The target is a DUF4304 domain-containing protein from Bacteroidota, or possibly one domain of it: MTTAKDIQTDFIKTYLKPTLKEHGFKTSGQTWWKSKGDFFLVINLQNSQWNSKEELSFCLNIGVALTEKLADKEKKKATYVDLATQVREDAYLTEERQQIKKSQGGWLGYKITDKTNLSEFITDFKIDLEDNILKILNSFETLHDCITFYQKFGFWGDNLKRQIEDCGLKTN

The starting design is a 70-residue minibinder: MSRVQRGIVKFAKIGNKHMGLDYSPNGDYSDKEQKGYVIHYLKVLLANPPKEVTEEDLEDLRYLLKKLEE

Folding the sequences together gives this model.
């Protein structure tokens, strides 16, 4: 029988991976990264540990890693351990989209069940990913752009600035 | 509870409130990957602790990090 995980796997294979590849992201497992020179854009899909065959929730951890601070500089890739700053997908969405997601019962971002219509899920998710998240991430041309966006998030904005300063890079 | 367990509880609370983390393991992580996750974010927290984190909290969090890295 088709499980919620089967539907999520299909979502990732048929939509999420191809779409991120079209936007220049590389992938390993459930992490996507795109180099911008001095920094990487990073998207990580995190599953809830409370998922079942009938229902799962997942979120996106989204942020920036500094090229100078990569744990493994020879691989030229970034993972969640490299993130200088990160916030979940809601931080990139309009209030309207946040309310729609909340009304759909996603207790960790997005919800998929064993009854989810994949085409309908993709149509809705596409608004968040392509019209919001990727639009904002692709607008980051410099480290200053990153600081300007993330500075409103308290801890993670402070952490980004601190790590940039640790590298001796200018924040202005 | 043990000092390690106390550190885990403090990390979970502080991480959720200030860093937007769920301490609960990523559903896809092995025990080794989850340990790496905790070590990483614990180091991030300790490098820039929120104002409300007490010195007692910091001592327990540093102890936790020490035990995880042994």
């Amino acid at each position: 029988m088709t499980t919620a995980k089967d539907i999520q796997t299909d979502f990732i294979k048929t939509y999420l991976k191809p779409t991120l590849k079209e936007h220049g992201f590389k992938t390993s497992g459930q992490t996507w990264w795109k180099s911008k020179g001095d920094f990487f854009l990073v998207i990580n899909l995190q599953n809830s540990q409370w998922n079942s065959k009938e229902e799962l929730s997942f979120c996106l951890n989204i942020g920036v890693a500094l090229t100078e601070k990569l744990a493994d500089k020879e691989k030229k890739k970034a993972t969640y351990v490299d993130l200088a700053t990160q916030v979940r997908e809601d931080a990139y969405l309009t209030e309207e989209r946040q309310q729609i997601k909340k009304s759909q019962g996603g207790w960790l971002g997005y919800k998929i069940t064993d009854k989810t219509n994949l085409s309908e899920f993709i149509t809705d998710f596409k608004i968040d990913l392509e019209d919001n998240i990727l639009k904002i991430l692709n607008s980051f041309e410099t480290l200053h752009d990153c600081i300007t966006f993330y500075q409103k998030f308290g801890f993670w904005g402070d952490n980004l600035k601190r790590q940039i300063e640790d590298c001796g890079l200018k924040t202005n | 509870m043990s000092r390690v367990q106390r550190g885990i509880v403090k990390f979970a609370k502080i991480g959720n409130k200030h860093m937007g983390l769920d301490y609960s393991p990523n559903g896809d992580y092995s025990d080794k990957e989850q340990k790496g996750y905790v070590i990483h974010y614990l180091k991030v927290l300790l490098a820039n602790p929120p104002k409300e984190v007490t010195e007692e909290d910091l001592e327990d969090l540093r102890y936790l990090l020490k035990k995880l890295e042994e």

The target's site combines hydrophobic patches on helices (Tyr80 with Val81, and Phe155 with Trp156, near Arg162) with polar strand residues, including Asn44, Gln46, Asn47, Gln86 and Arg88. Its loops contribute Gln30, Gln49, Trp50 and Leu108. The binder meets this surface mainly with its first two helices and their connecting loop. All structures and changes in binding described here are computed from predicted interfaces, not measured.

## Mutant 1: p.Tyr41Phe

Tyr41, in the binder's second helix, lies against target Tyr80, Gln86 and Trp156 and hydrogen-bonds to Gln86. With phenylalanine, the design ranks about the same, and tyrosine stays. The ring keeps its neighbours without the hydrogen bond, suggesting that the hydroxyl adds little.

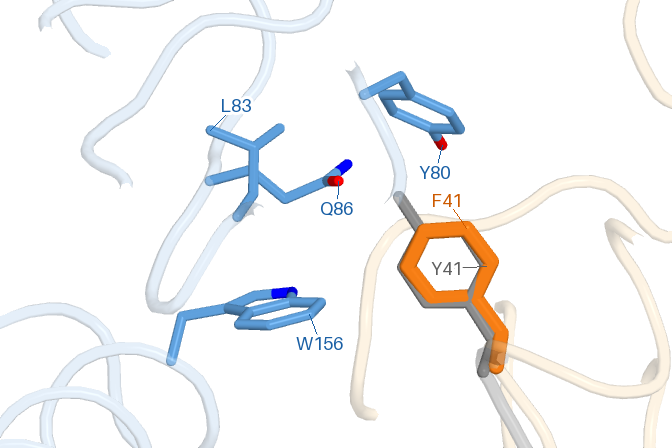
The p.Tyr41Phe mutation, old side chain in gray and new in orange, with target Tyr80, Gln86 and Trp156 in blue. Dashes in these pictures mark polar contacts in a single prediction; some don't hold up in repeat predictions, and the text doesn't count them.

## Mutant 2: p.Ala47Gly

Binder Ala47, late in the second helix, only grazes target Arg162. Removing its methyl group leaves predicted binding essentially unchanged, and the mutation is dropped. The glycine backbone hydrogen-bonds to Arg162, and binder Asn48 engages target Phe155. Glycine's low helix propensity may offset these gains.

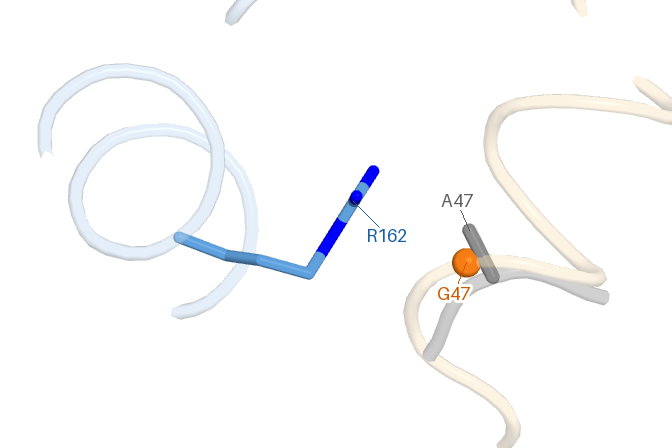
The p.Ala47Gly mutation beside target Arg162.

## Mutant 3: p.Asn48Tyr

The binder's loop residue Asn48 brushes target Phe155, Asp158, Asn159 and Arg162. Tyrosine is predicted to diminish binding and is not kept. Its ring settles only against Arg162, perhaps because the bulky, hydroxyl-tipped side chain cannot also fit against Phe155 in this pose.

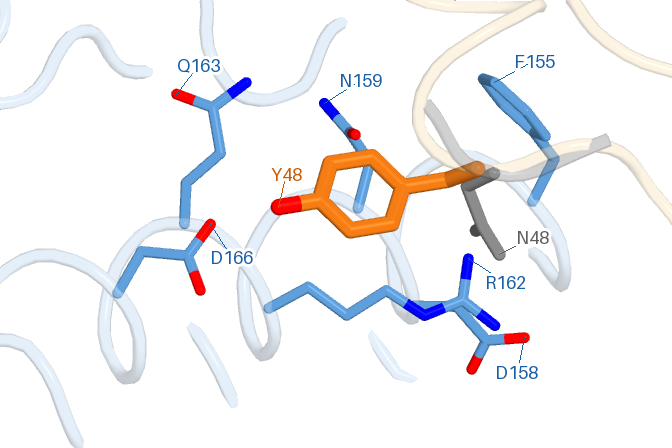
The p.Asn48Tyr mutation near target Phe155, Asp158, Asn159 and Arg162.

## Mutant 4: p.Tyr41His

Histidine replaces binder Tyr41, the ring that meets target Tyr80, Gln86 and Trp156. The ranking holds level, so the starting design stands. Histidine still touches both aromatic residues and hydrogen-bonds to Gln86, so a smaller, more polar ring apparently does the same job.

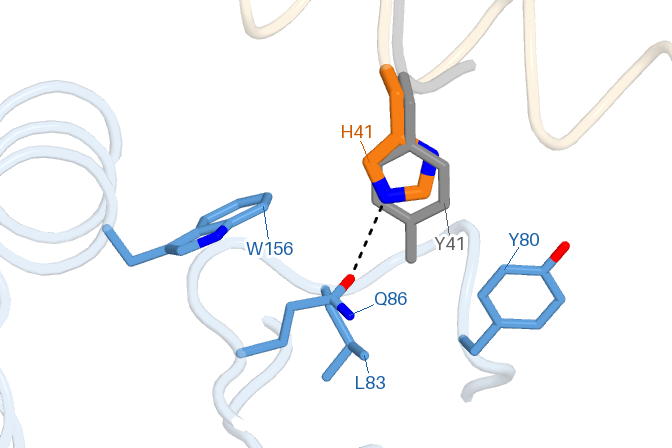
The p.Tyr41His mutation among target Tyr80, Gln86 and Trp156.

## Mutant 5: p.Met19Phe

Met19, in the binder's first helix, rests on target Phe155 and Trp156, with a backbone hydrogen bond to the latter. The phenylalanine mutant ranks better and becomes the best design so far.

Phe19 meets both rings without that bond, and the pose shifts. Binder Gln34 now engages target Asn47 and Gln49, and binder Tyr37 hydrogen-bonds to target Asn44. Meanwhile, binder Ser24 leaves target Gln49, and binder Gly27 and Asp28 release target Asn47. The gain could come from aromatic packing, the new pose or both.

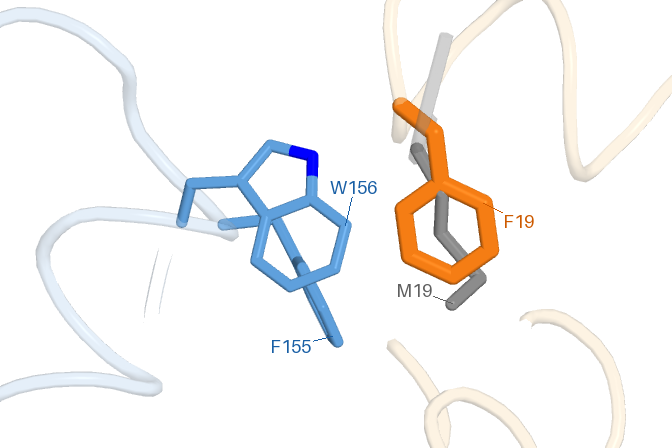
The p.Met19Phe mutation beside target Phe155 and Trp156.

## Mutant 6: p.His40Lys

His40, in the binder's second helix, sits against target Tyr80 and Val81 and hydrogen-bonds to Gln86 and the Tyr80 backbone. With lysine the modelled interaction gets weaker, so histidine stays. Lys40 touches Tyr80 and bonds to the backbone of target Leu83, but loses Val81 and histidine's hydrogen bonds. A flexible chain probably covers this patch less well than a flat ring.

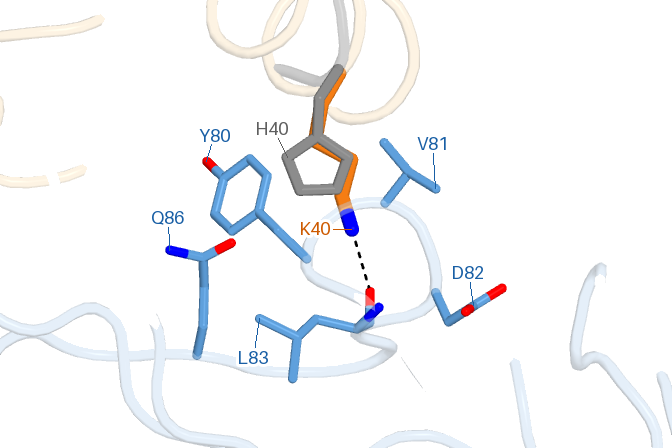
The p.His40Lys mutation with target Tyr80, Val81, Leu83 and Gln86.

## Mutant 7: p.Asn26Asp + p.Val44Leu

Asn26, in the binder's connecting loop, has no stable partner at this stage, while Val44 in its second helix touches target Phe155 and Trp156. Together the mutations are predicted to boost binding, and both are carried forward.

Asp26 lies against target Trp50, and Leu44 against target Trp156. Binder His18, Asp22 and Tyr23 also gain contacts with target Phe155, Leu108 and Gln46, respectively. The longer leucine may seat the binder more favourably, although this mutant alone cannot divide the credit.

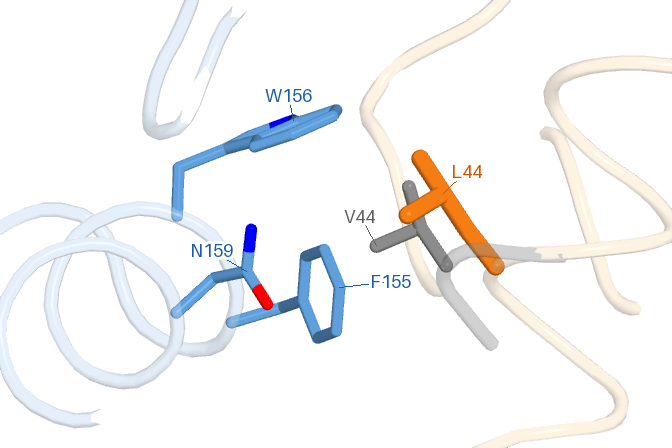
The p.Val44Leu mutation near target Phe155, Trp156 and Asn159.

## Mutant 8: p.Tyr23Leu + p.Gly36Val

The binder's loop residue Tyr23 hydrogen-bonds to target Gln46 and leans on Gln49, while Gly36 in its second helix makes a backbone hydrogen bond to target Tyr80. The double mutant ranks far worse and is discarded. Its position on the target cannot be predicted reliably. Leucine lacks tyrosine's hydroxyl and valine may crowd a close approach to Tyr80, so either could be responsible.

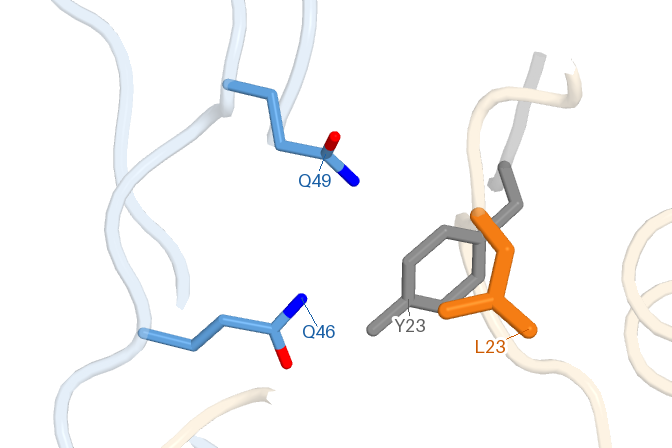
The p.Tyr23Leu mutation with target Gln46 and Gln49.

## Mutant 9: p.Ser24Asp

Ser24, in the binder's connecting loop, touches target Trp50 and bonds through its backbone to target Gln49. Aspartate weakens the modelled interaction and is not adopted. It gains a hydrogen bond to Trp50 but loses the one to Gln49, and binder Tyr23, Asp26 and Glu33 also lose contacts. A further carboxylate may distort this already acidic loop.

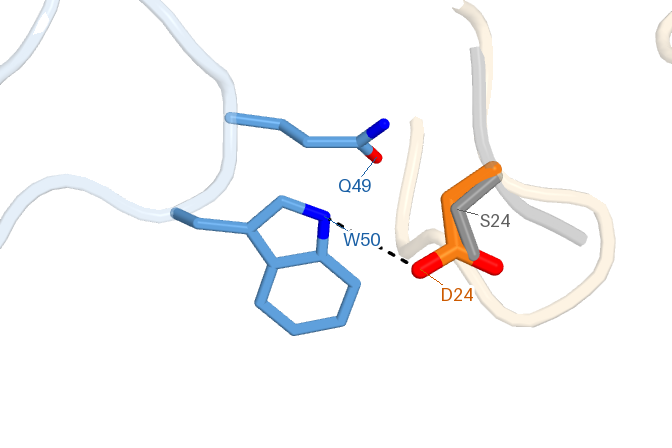
The p.Ser24Asp mutation beside target Gln49 and Trp50.

## Mutant 10: p.His40Met

Methionine replaces binder His40, which rests on target Tyr80 and Val81. Predicted binding falls sharply, and histidine is retained. Met40 keeps only Tyr80, while binder Asp26 parts from target Trp50 and binder Glu33 loses its bonds to target Asn47. Hydrophobicity alone seems a poor substitute for the ring's shape and polarity.

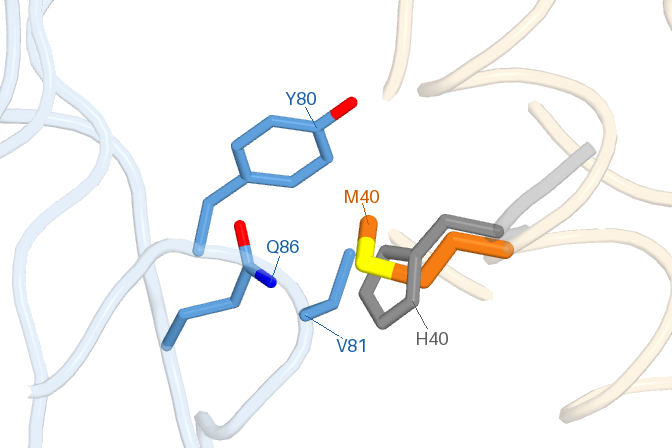
The p.His40Met mutation near target Tyr80, Val81 and Gln86.

## Mutant 11: p.Asp22Gly

From the binder's connecting loop, Asp22 forms a salt bridge with target Arg88 and touches target Leu108. The modelled interaction gets much weaker with glycine, which is rejected. Gly22 merely skims target Arg88, Trp107 and Leu108, and binder Tyr23 and Glu33 lose contacts too. The likely cost is the missing charge pair, compounded by a looser loop.

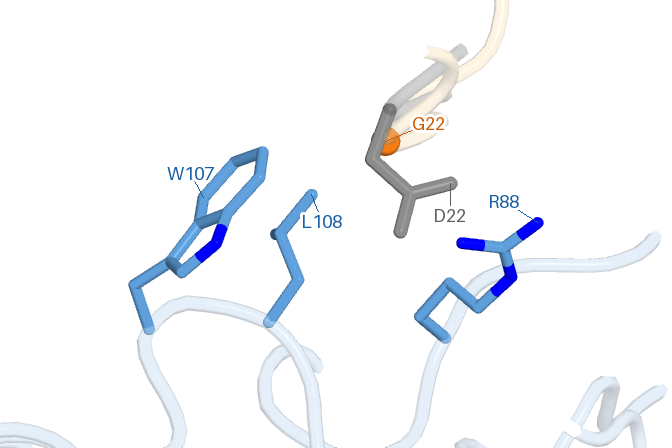
The p.Asp22Gly mutation with target Arg88, Trp107 and Leu108.

## Mutant 12: p.Gln34Asn + p.His40Met

In the binder's second helix, Gln34 bonds to the backbone of target Asn47 and touches Gln49, while His40 covers target Tyr80 and Val81. This pair ranks worse, and neither mutation is kept. The shorter Asn34 hardly reaches the target, Met40 again misses Val81, and the binder's loop loses contacts with target Gln49 and Trp50. Since p.His40Met is damaging alone, the decline cannot be pinned on asparagine.

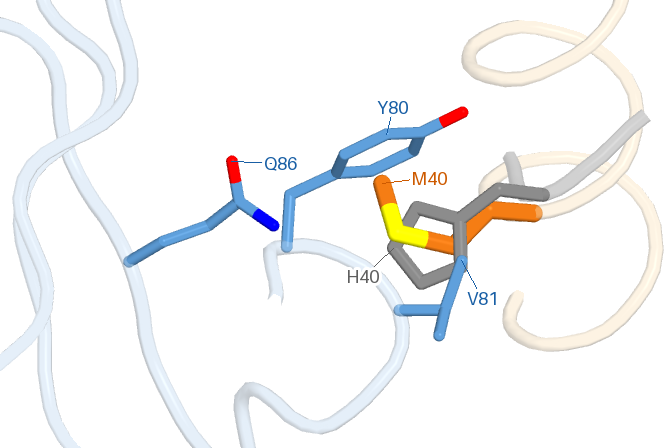
The p.His40Met mutation of this pair, with target Tyr80, Val81 and Gln86.

## Mutant 13: p.Asp28His

Binder Asp28, in the connecting loop, now makes only a glancing contact with target Gln49. Histidine is predicted to diminish binding, so aspartate remains. His28 is just as peripheral, and its own contacts do not explain the result. Binder Asp22, Tyr23 and Ser24 all lose contacts, which suggests an indirect effect on loop shape.

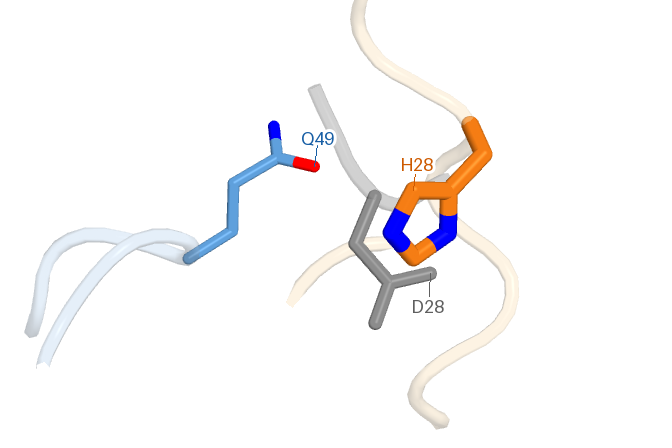
The p.Asp28His mutation near target Gln49.

## Mutant 14: p.Asn48Phe

In the best design so far, the loop residue Asn48 lies against target Arg162. With phenylalanine the modelled interaction gets stronger, and the mutation is carried forward. Phe48 keeps Arg162 and adds target Phe155, plausibly extending the aromatic cluster. Tyrosine missed that ring in mutant 3, which could reflect either its hydroxyl or the different binder background.

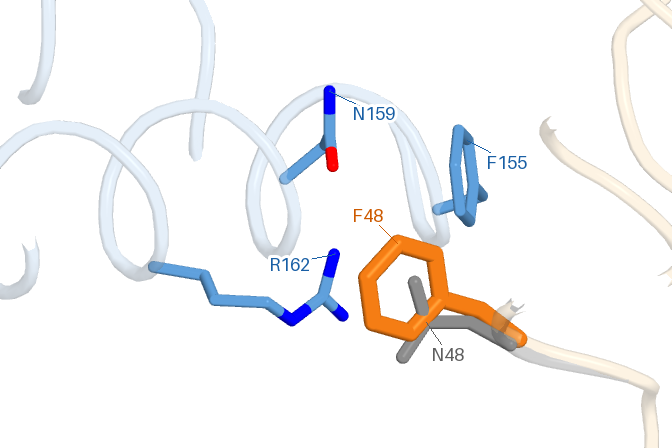
The p.Asn48Phe mutation beside target Phe155, Asn159 and Arg162.

## Mutant 15: p.His40Lys

With Phe48 in place, lysine again replaces binder His40 at target Tyr80 and Val81. The mutant ranks worse and is set aside. This time lysine keeps both neighbours and hydrogen-bonds to target Gln86 and the backbones of Tyr80 and Leu83. However, binder Glu33, Gly36 and Tyr37 lose hydrogen bonds, so accommodating lysine may unseat the rest of the helix.

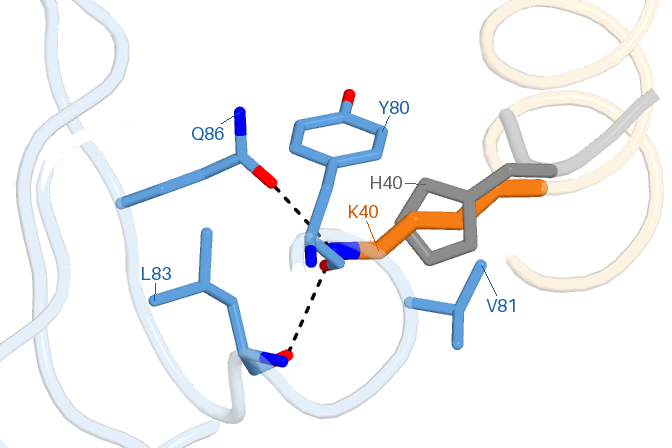
The p.His40Lys mutation among target Tyr80, Val81, Leu83 and Gln86.

## Mutant 16: p.Phe19Ile + p.Phe48Arg

Binder Phe19 contacts target Phe155 and Trp156, and binder Phe48 contacts target Phe155 and Arg162. Replacing both is predicted to diminish binding, so the rings stay. Ile19 preserves its position's contacts, but Arg48 loses Phe155 and brings a positive charge close to Arg162. Binder His18 also leaves Phe155. Repulsion is a plausible cause, though isoleucine may contribute.

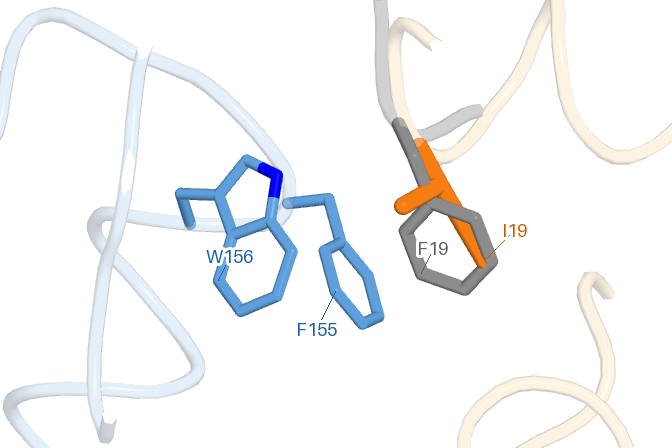
The p.Phe19Ile mutation with target Phe155 and Trp156.

## Mutant 17: p.Phe19Met + p.Leu44Val

Binder Phe19, on target Phe155 and Trp156, and binder Leu44, on Trp156, both revert to their starting residues. The ranking scarcely moves, and the best design so far stands. Met19 keeps the packing and the backbone hydrogen bond that Phe19 now makes to Trp156, while Val44 touches both target rings. Methionine with valine appears to be a comparable way of covering this patch.

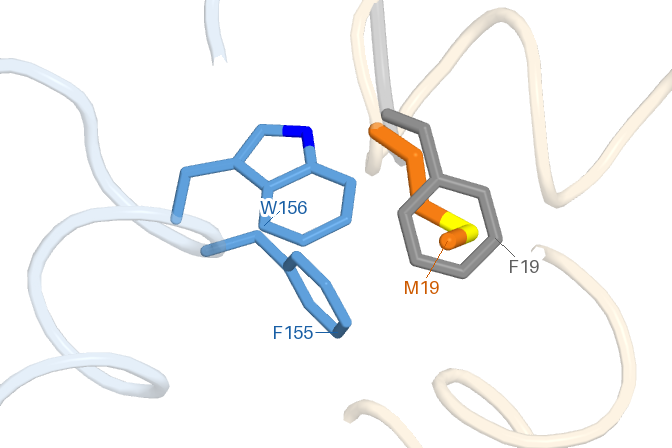
The p.Phe19Met mutation beside target Phe155 and Trp156.

## Mutant 18: p.Leu44Val

Binder Leu44, against target Trp156, becomes valine while the binder keeps Phe19. This mutant ranks far worse, and leucine is retained. Val44 touches target Phe155 and Trp156, but Phe19 loses its backbone bond to Trp156, and binder Tyr23 and Ser24 lose contacts with target Gln49. Comparison with mutant 17 suggests that positions 19 and 44 are coupled: in this background, valine is tolerated alongside methionine but not phenylalanine.

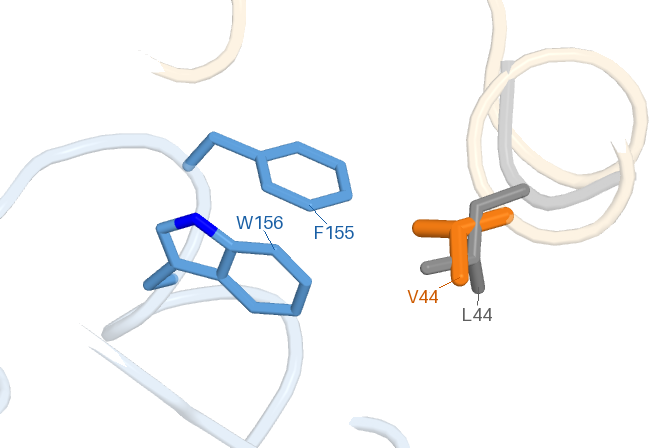
The p.Leu44Val mutation near target Phe155 and Trp156.

## What the predictions favor

The best design overall is mutant 14, which carries p.Met19Phe + p.Asn26Asp + p.Val44Leu + p.Asn48Phe. It ranks far better than the start, and its interface is predicted with confidence.

Its sequence is: MSRVQRGIVKFAKIGNKHFGLDYSPDGDYSDKEQKGYVIHYLKLLLAFPPKEVTEEDLEDLRYLLKKLEE

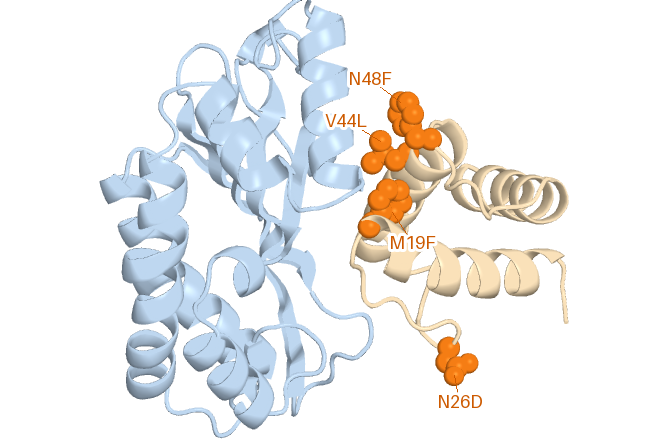
The final complex, with the target in pale blue, the binder in pale orange and side chains that differ from the start as orange spheres.

Around target Phe155 and Trp156, the predictions favor hydrophobic side chains at binder positions 19, 44 and 48. Positions 19 and 44 are best chosen together, as phenylalanine with leucine or methionine with valine. Position 48 favors phenylalanine, whereas designs with tyrosine or arginine there rank worse. At target Tyr80 and Val81, binder position 40 favors histidine over lysine or methionine, while position 41 accepts tyrosine, phenylalanine or histidine, at least in the starting design.

Across the polar part of the site, the predictions favor keeping binder Asp22 opposite target Arg88, and retaining the hydrogen bonds of binder Tyr23, Ser24, Glu33, Gln34, Gly36 and Tyr37. They disfavor changes that disturb the connecting loop, even at the peripheral binder Asp28, and changes that gain a local hydrogen bond at the expense of contacts elsewhere.